A glycine in an exposed loop marks this site on a LysM domain-containing protein from Bacillaceae. With no side chain in the way, the backbone around it lies open to the binder, an antibody Fv.

Target sequence: MKKWLLVCIAVLVGYIAYRDLTTGTLPASSEPLIAEEGISSPTYKTVKIKAGDTLLSIAEREQQGPLPVPIETLIRDFEKLNPGTKATALQIGKVYKIPTYKK

Starting antibody: VH: QVQLVQSGPEVKKPGTSMKISCKASGFTFSEASIQWVRQARGQRLEWIGWINNEDGETNYAQKFQERVTITRDMSTSTAYMELSSLRSEDTAVYYCAAYVDGYNVPAYWGQGTLVTVSS VL: DIQMTQSPSSLSASVGDRVTITCRASQSIYEFLNWYQQKPGRAPKLLIYAADNLESGVPSRFSGSGSGTDFTLTISSLQPEDFATYYCQQDLAFPLTFGQGTKLEIK

Predicted complex (target, then binder):
């Protein structure tokens, strides 16, 4: 699951912030929070879903190809990007953040 | 008052084509999508494909990819499914179903069209 | 394609019985599963979507459960109008696929 990845990222970010404080490096170093957010948060496109489409086909269309991650990851990232929304209960005509992944 | 009314039964010879219409009323056709499903006697439902009415995008099951064409006519609020190179195993009841506002499920179904392919 | 297998293929039951029908997917479909009821000569009618959500107008005696590969449709107290064929269907990915059906007959 992604929990292990998030834990590793959090430890790395904490270590970087600690080093910056002890070396006297100023404000630019405080952006480790941005790095953590950028690393743990997928990029996305904002998409109005088509009636009857599937989450997989929506994601592959926005990816312009097959997903480089398991569908499990897509579902988890989708629900993270769209708080309060279940991937199985999309509403026709609503706009959602659809994860995209680097190949 | 949502309705999907399909064209009537057809009897066809092998090697010919058939085209079924599915006329919609009671909802905004341009915002909906239509799927097509068939069912041979005593068999499971088989998904053929889908069309988004707004932009005309289609997706077909691989089994039908080379023989099926799904279209729609926005001016008459009617979807069409054409199947070419008919075989006896294409004998089935063909249904259209609509995805309309609300949750992304096919809430409305046509009455079905029996297509019989025999020599 | 994702294969859907139902069990049993048919069963006989009496009015008032509790009935359970199962559906298995060939790979995880998470909760992307719908249940349909079909009576002879009629189009399918959606009962349950997203594994356990009851469609509007469907009696509360129908319920769904499951996640991943194994799913169950339950009718808590069978009524005369419930004798029909039941199908599961996945909507995780195109092509959408259906189970072979479970025919529920009066005993």
């Amino acid at each position: 699951m992604k929990k292990w990845l998030l834990v590793c990222i959090a430890v790395l970010v904490g270590y970087i912030a600690y080093r910056d404080l002890t070396t006297g490096t100023l404000p630019a170093s405080s952006e480790p929070l941005i790095a953590e957010e950028g690393i743990s948060s997928p990029t996305y496109k904002t998409v109005k879903i088509k009636a009857g489409d599937t989450l997989l086909s929506i994601a592959e269309r926005e990816q312009q190809g097959p997903l480089p991650v398991p569908i499990e990851t897509l579902i988890r990232d989708f629900e993270k990007l769209n708080p309060g929304t279940k991937a199985t209960a999309l509403q026709i005509g609503k706009v959602y953040k659809i994860p995209t992944y680097k190949k | 008052q949502v309705q999907l009314v399909q064209s009537g039964p057809e009897v066809k010879k092998p090697g010919t084509s058939m085209k079924i219409s599915c006329k919609a009323s009671g909802f905004t056709f341009s915002e909906a999508s239509i799927q097509w499903v068939r069912q041979a006697r005593g068999q499971r439902l088989e998904w053929i494909g889908w069309i988004n009415n707004e932009d005309g995008e289609t997706n077909y099951a691989q089994k039908f990819q080379e023989r099926v064409t799904i279209t729609r006519d926005m001016s008459t609020s009617t979807a069409y499914m054409e199947l070419s190179s008919l075989r006896s195993e294409d004998t089935a009841v063909y249904y259209c179903a609509a995805y309309v506002d609300g949750y992304n499920v096919p809430a409305y179904w046509g009455q079905g069209t029996l297509v019989t392919v025999s020599s | 394609d994702i294969q859907m297998t139902q069990s049993p293929s048919s069963l006989s039951a009496s009015v008032g019985d509790r009935v359970t029908i199962t559906c298995r997917a060939s790979q995880s479909i998470y909760e992307f599963l719908n249940w349909y009821q079909q009576k002879p000569g009629r189009a399918p009618k959606l009962l349950i979507y997203a594994a356990d959500n009851l469609e509007s107008g469907v009696p509360s005696r129908f319920s769904g459960s499951g996640s991943g590969t194994d799913f169950t449709l339950t009718i808590s107290s069978l009524q005369p109008e419930d004798f029909a064929t039941y199908y599961c269907q996945q909507d995780l990915a195109f092509p959408l696929t259906f189970g072979q059906g479970t025919k529920l007959e009066i005993k």

All structures and binding changes here are computed by a structure prediction model, not measured. Numbering runs sequentially along each chain and follows no antibody scheme.

The glycine is target G52. At the start, heavy-chain S33, W50 and N104 hydrogen-bond to the backbone of target A51 to D53, while heavy-chain Y99 rests against that loop. Heavy-chain D55 and E57 form salt bridges with target K50. Light-chain Y30, F32 and L92 cover a neighboring patch that includes target helix residues I71 and I75. Each candidate is built on and compared with the baseline, the best design so far.

The first candidate combines heavy-chain D101S + light-chain A93T, and predicted affinity decreases. Before and after, the heavy-chain position only grazes target I92, and the light-chain position only grazes target T54 and L56. These contacts do not explain the loss. The starting antibody remains the baseline.

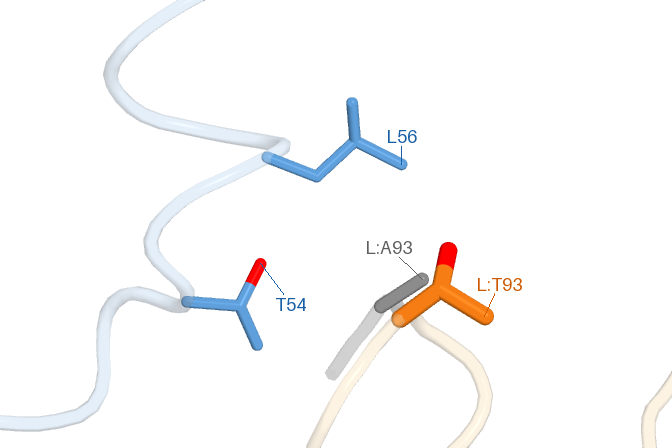
Light-chain A93T is shown with the old side chain in gray, the new one in orange, and target T54 and L56 in blue. In every panel, a dashed line is a polar contact in that particular model; the text goes by what most predictions agree on, which may be fewer bonds.

Heavy-chain G102Y + Y103F, in CDR-H3, gives a predicted gain. Heavy-chain G102 had a backbone hydrogen bond with target I92; the new tyrosine instead takes over its neighbor's packing against target A89 and Q91. Heavy-chain F103 now lies against target I49, D53, T54 and L90, with backbone bonds to target G52 and L90. Heavy-chain N104 trades its hydrogen bonds for one to target T88. The benefit may come from this reseating of the loop, and both replacements are carried forward.

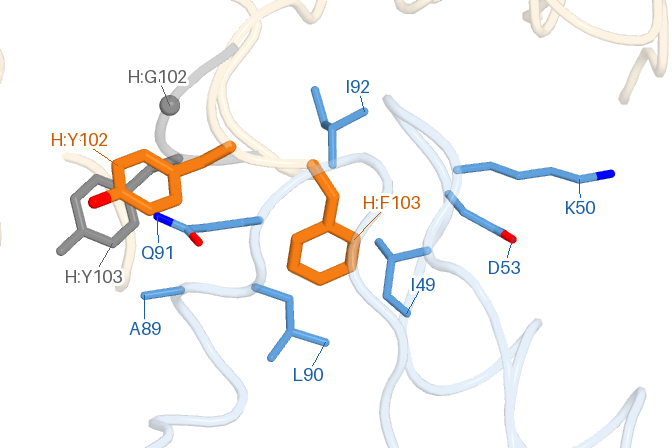
Heavy-chain G102Y + Y103F appears among target I49, D53, A89, L90 and Q91, with the old binder laid onto the new pose.

With heavy-chain E57P + Y99R, predicted affinity falls sharply. In the baseline, the glutamate pairs with target K50 and the tyrosine covers target A51 and G52. The candidate cannot be placed reliably, so its contacts are unknown. Removing an acid and adding a positive charge near a lysine could both hurt, and neither replacement is kept.

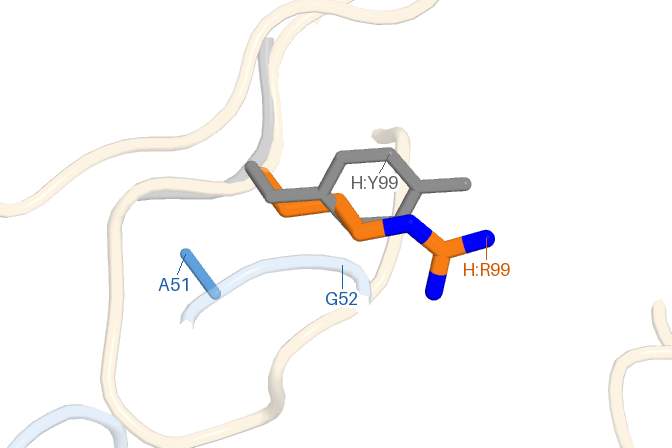
Heavy-chain Y99R is overlaid on the baseline pose beside target A51 and G52.

Heavy-chain S33Y + D55N is predicted to impair binding severely. The serine hydrogen-bonds to the backbone of target A51, and the aspartate pairs with target K50. No dependable structure emerges, but tyrosine may be too large for the serine's place, and neutral asparagine cannot preserve a salt bridge. The baseline stands.

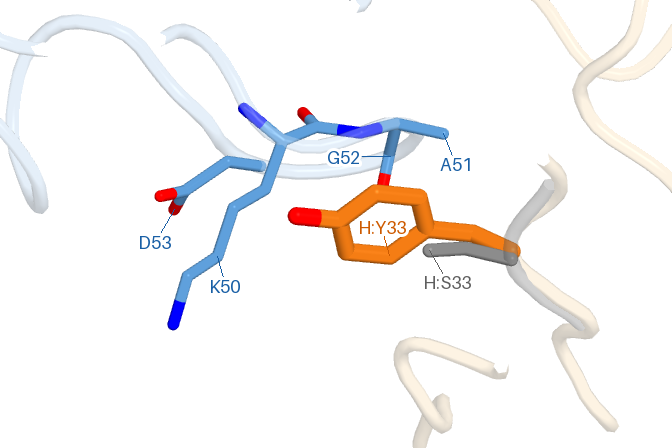
Heavy-chain S33Y is superimposed on the baseline pose near target K50 through D53.

Pairing heavy-chain E57S + light-chain F32L produces a large predicted loss. It removes an acid facing target K50 and a ring that spans target L55, I75, A87 and T88. Leucine is still hydrophobic but may cover too little of this patch. The new pose is uncertain, either replacement could be responsible, and both are dropped.

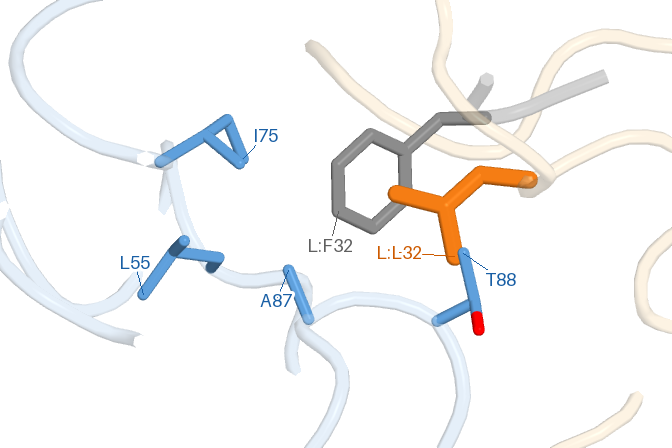
Light-chain F32L is drawn with target L55, I75, A87 and T88.

For light-chain A93I + F94R, in CDR-L3, predicted affinity rises. The alanine touched target L56, and isoleucine reaches target I71 as well, plausibly filling out a hydrophobic contact. The phenylalanine lay against polar target D53, T54 and S57, whereas arginine hydrogen-bonds to the backbone of target G52, which may suit these surroundings better. Both replacements enter the baseline.

CDR-H3 shifts too. Heavy-chain N104 regains its bonds to target G52 and D53, heavy-chain Y102 makes a backbone bond with target I92, and heavy-chain F103 leaves target I49. A change in one chain can thus rearrange the other's modelled contacts.

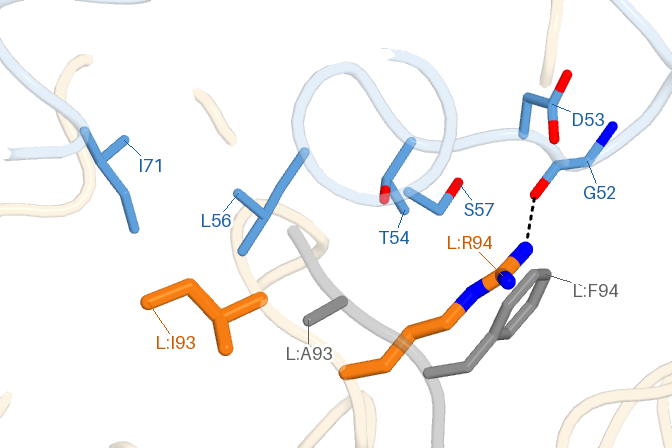
Light-chain A93I + F94R appears with target G52, D53, T54, L56, S57 and I71.

Next comes heavy-chain N52T + F103L, and predicted affinity decreases steeply. The asparagine rests against target K50, while the phenylalanine by now only brushes target I92. Branched threonine might fit poorly beside the lysine, or the ring might support the shape of CDR-H3, but there is no trustworthy pose to decide. The baseline is unchanged.

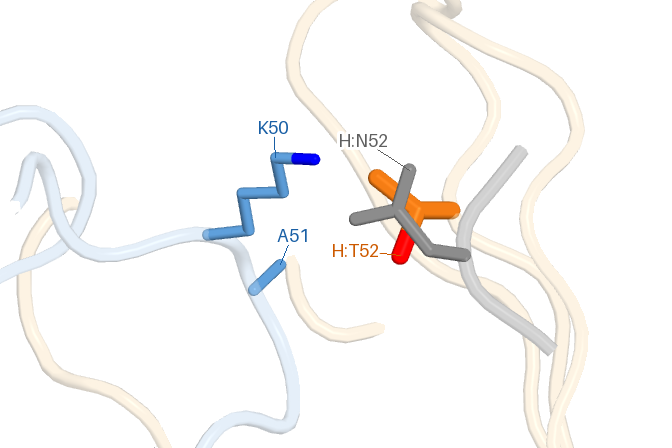
Heavy-chain N52T is shown beside target K50 and A51.

At the same positions, heavy-chain N52F + F103G brings a large predicted loss and is set aside. The new phenylalanine still contacts target K50, and the glycine skims target L90 where the ring skimmed target I92. Such similar contacts leave the loss unexplained. Both candidates remove the same two side chains, so either one could be the important one.

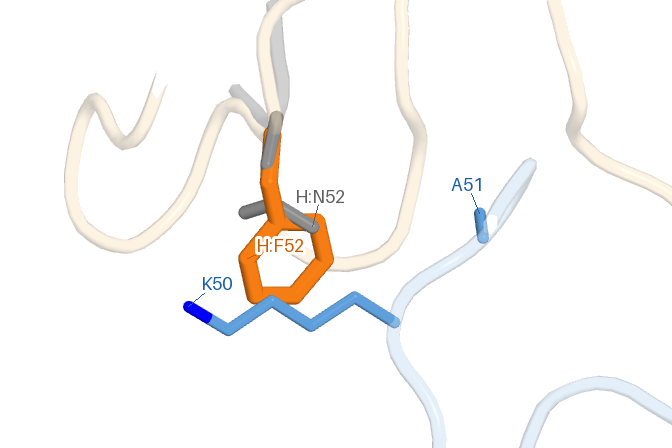
Heavy-chain N52F is drawn next to target K50 and A51.

Light-chain E31Q + L92W is predicted to impair binding greatly. The glutamate has only a glancing contact with target T88, but the leucine sits against target I71. Tryptophan may be too bulky there, although the model offers no reliable arrangement to confirm it. Neither replacement goes forward.

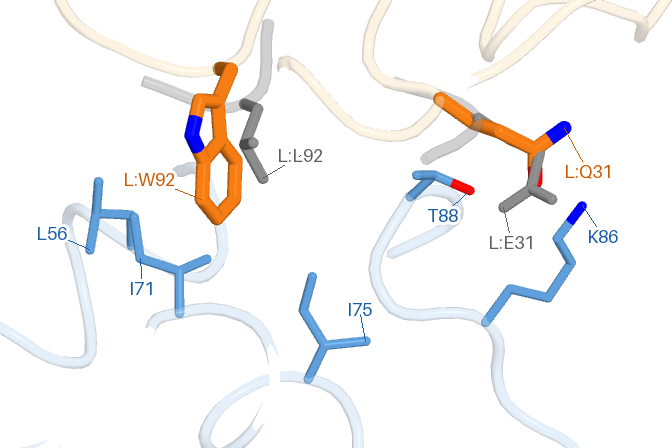
Light-chain E31Q + L92W appears with target L56, I71, I75, K86 and T88.

With heavy-chain N104P + light-chain Y30T, predicted affinity falls far below the baseline, which stays in place. The asparagine bonds to the backbone of target G52 and D53, and the tyrosine lies across target E72 and I75. The new pose is unresolved, but proline cannot donate a hydrogen bond and threonine offers much less surface, so both are plausible causes.

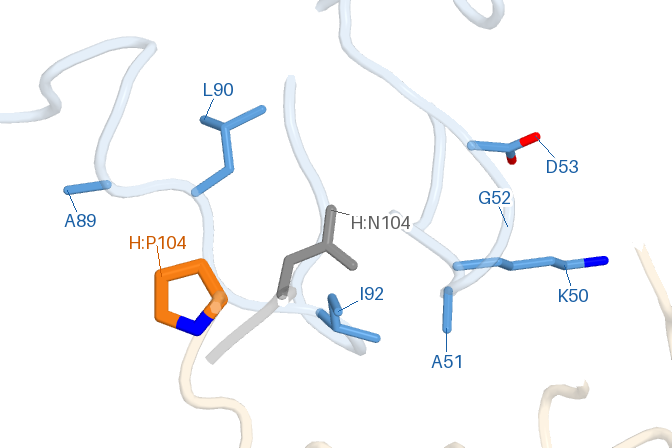
Heavy-chain N104P is shown among target G52, D53, L90 and I92.

Heavy-chain D55G + N104H yields a severe predicted loss and is discarded. It removes a salt bridge to target K50 and changes the side chain that bonds to target G52 and D53. Histidine can form hydrogen bonds, though perhaps not with asparagine's geometry. The complex is too uncertain to show new contacts.

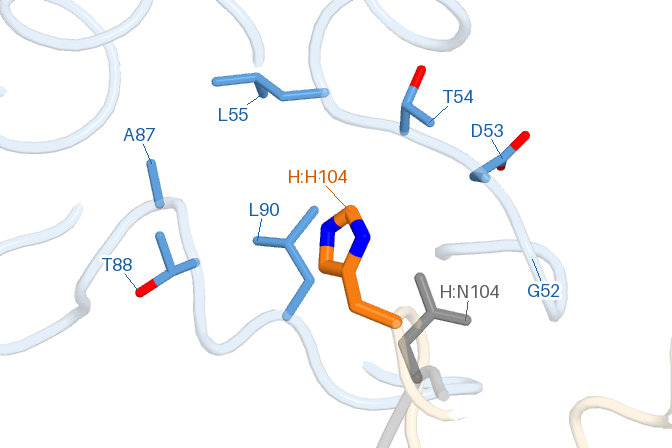
Heavy-chain N104H is overlaid on the baseline pose near target G52, D53, T54 and L90.

For heavy-chain N104R + light-chain E31F, predicted affinity decreases greatly, and the baseline holds. No credible pose results. Arginine may be too long to reproduce the bonds to target G52 and D53, while the glutamate hardly reached target T88. Losses with three different side chains point toward heavy-chain N104, though it is never changed alone.

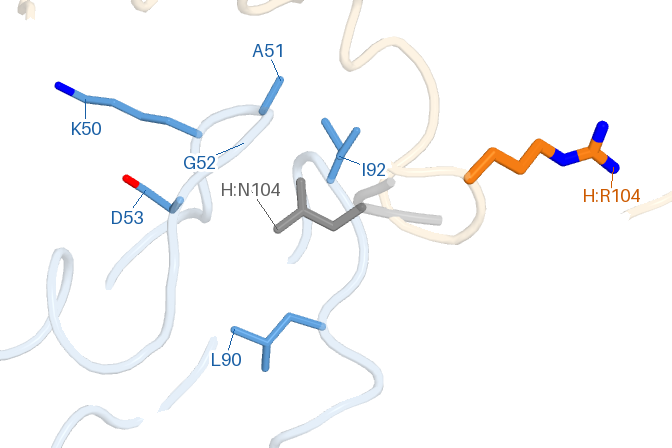
Heavy-chain N104R is laid onto the baseline pose beside target K50 through D53, L90 and I92.

Heavy-chain Y99H + light-chain Y30R gives a large predicted loss. Histidine only brushes target A51, G52 and I92, giving up the tyrosine's closer fit, and heavy-chain N104 loses its bonds to target G52 and D53. The arginine keeps contact with target E72 and I75 and adds salt bridges to target E72 and E79, but approaches positively charged target R76. The new bridges apparently cannot offset that repulsion or the looser hold on the glycine loop. The pair is not kept.

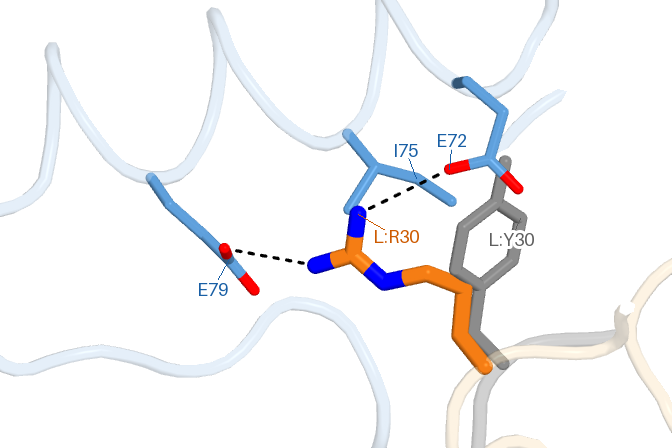
Light-chain Y30R is drawn with target E72, I75 and E79.

Combining heavy-chain Y102W + light-chain L92Q makes predicted affinity fall steeply, leaving the baseline as it is. The tyrosine bonds through its backbone to target I92, and the leucine meets target I71. With no reliable pose, one can only suspect that the larger ring displaces CDR-H3, or that glutamine, like tryptophan earlier, cannot match leucine's compact hydrophobic fit.

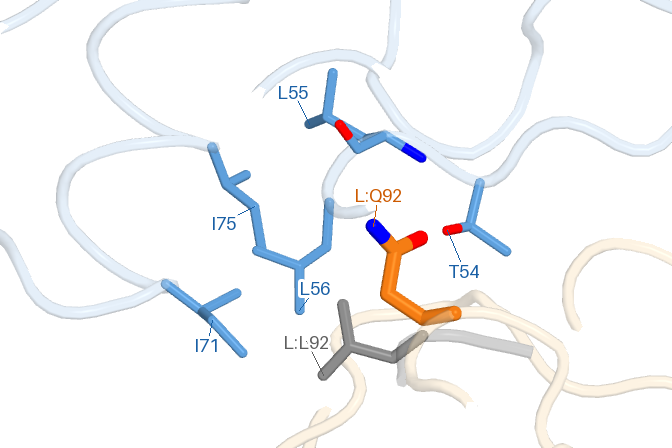
Light-chain L92Q is superimposed on the baseline pose near target L56, I71 and I75.

Heavy-chain D101K + light-chain E31G is predicted to improve binding. The aspartate only grazed target I92, whereas lysine settles against it, probably using its long hydrocarbon stem. Glycine, like the glutamate, scarcely meets target T88, but light-chain A50 now contacts that residue and light-chain R94 contacts target T54. The pair also removes two negative charges, so packing and charge effects cannot be separated. Both replacements are kept.

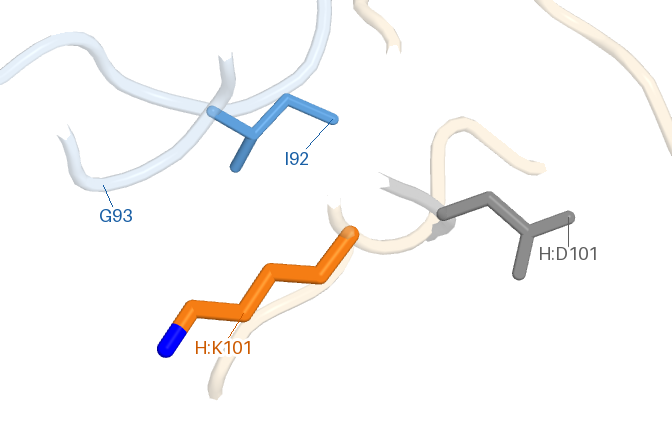
Heavy-chain D101K is shown beside target I92 and G93.

The best design carries heavy-chain D101K + G102Y + Y103F and light-chain E31G + A93I + F94R. It shows a large predicted gain over the start, with a confidently modelled interface.

Final antibody: VH: QVQLVQSGPEVKKPGTSMKISCKASGFTFSEASIQWVRQARGQRLEWIGWINNEDGETNYAQKFQERVTITRDMSTSTAYMELSSLRSEDTAVYYCAAYVKYFNVPAYWGQGTLVTVSS VL: DIQMTQSPSSLSASVGDRVTITCRASQSIYGFLNWYQQKPGRAPKLLIYAADNLESGVPSRFSGSGSGTDFTLTISSLQPEDFATYYCQQDLIRPLTFGQGTKLEIK

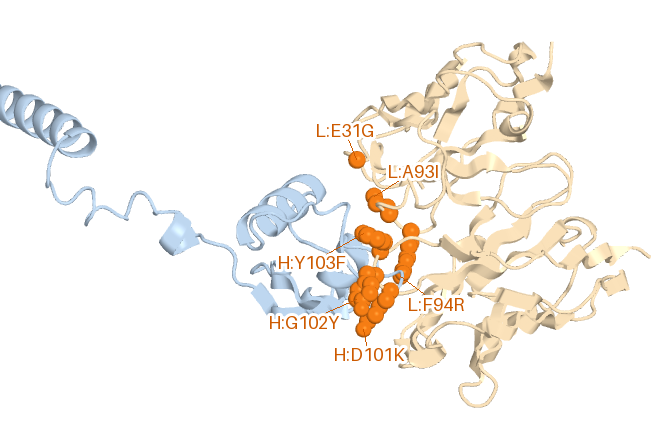
The whole final complex shows the target in pale blue, the antibody in pale orange, and side chains that differ from the start as orange spheres.

The predictions favor a binder that hydrogen-bonds to the backbone of target A51 to D53, using compact polar side chains at heavy-chain S33 and N104 and longer-reaching donors at heavy-chain W50 and light-chain R94, with the ring of heavy-chain Y99 alongside. Around target K50, they favor acids at heavy-chain D55 and E57 and the small amide of heavy-chain N52. The patch containing target L56, I71 and I75 suits aromatic light-chain Y30 and F32 and aliphatic light-chain L92 and I93. Near target I92, the preferred CDR-H3 has a long side chain at heavy-chain K101 followed by two aromatic residues.

Because replacements come in pairs, each single-position preference is an inference. Taken together, the predictions advise against crowding the glycine loop, removing the acids near target K50, shrinking the rings over target I75, or adding salt bridges at the expense of backbone hydrogen bonds.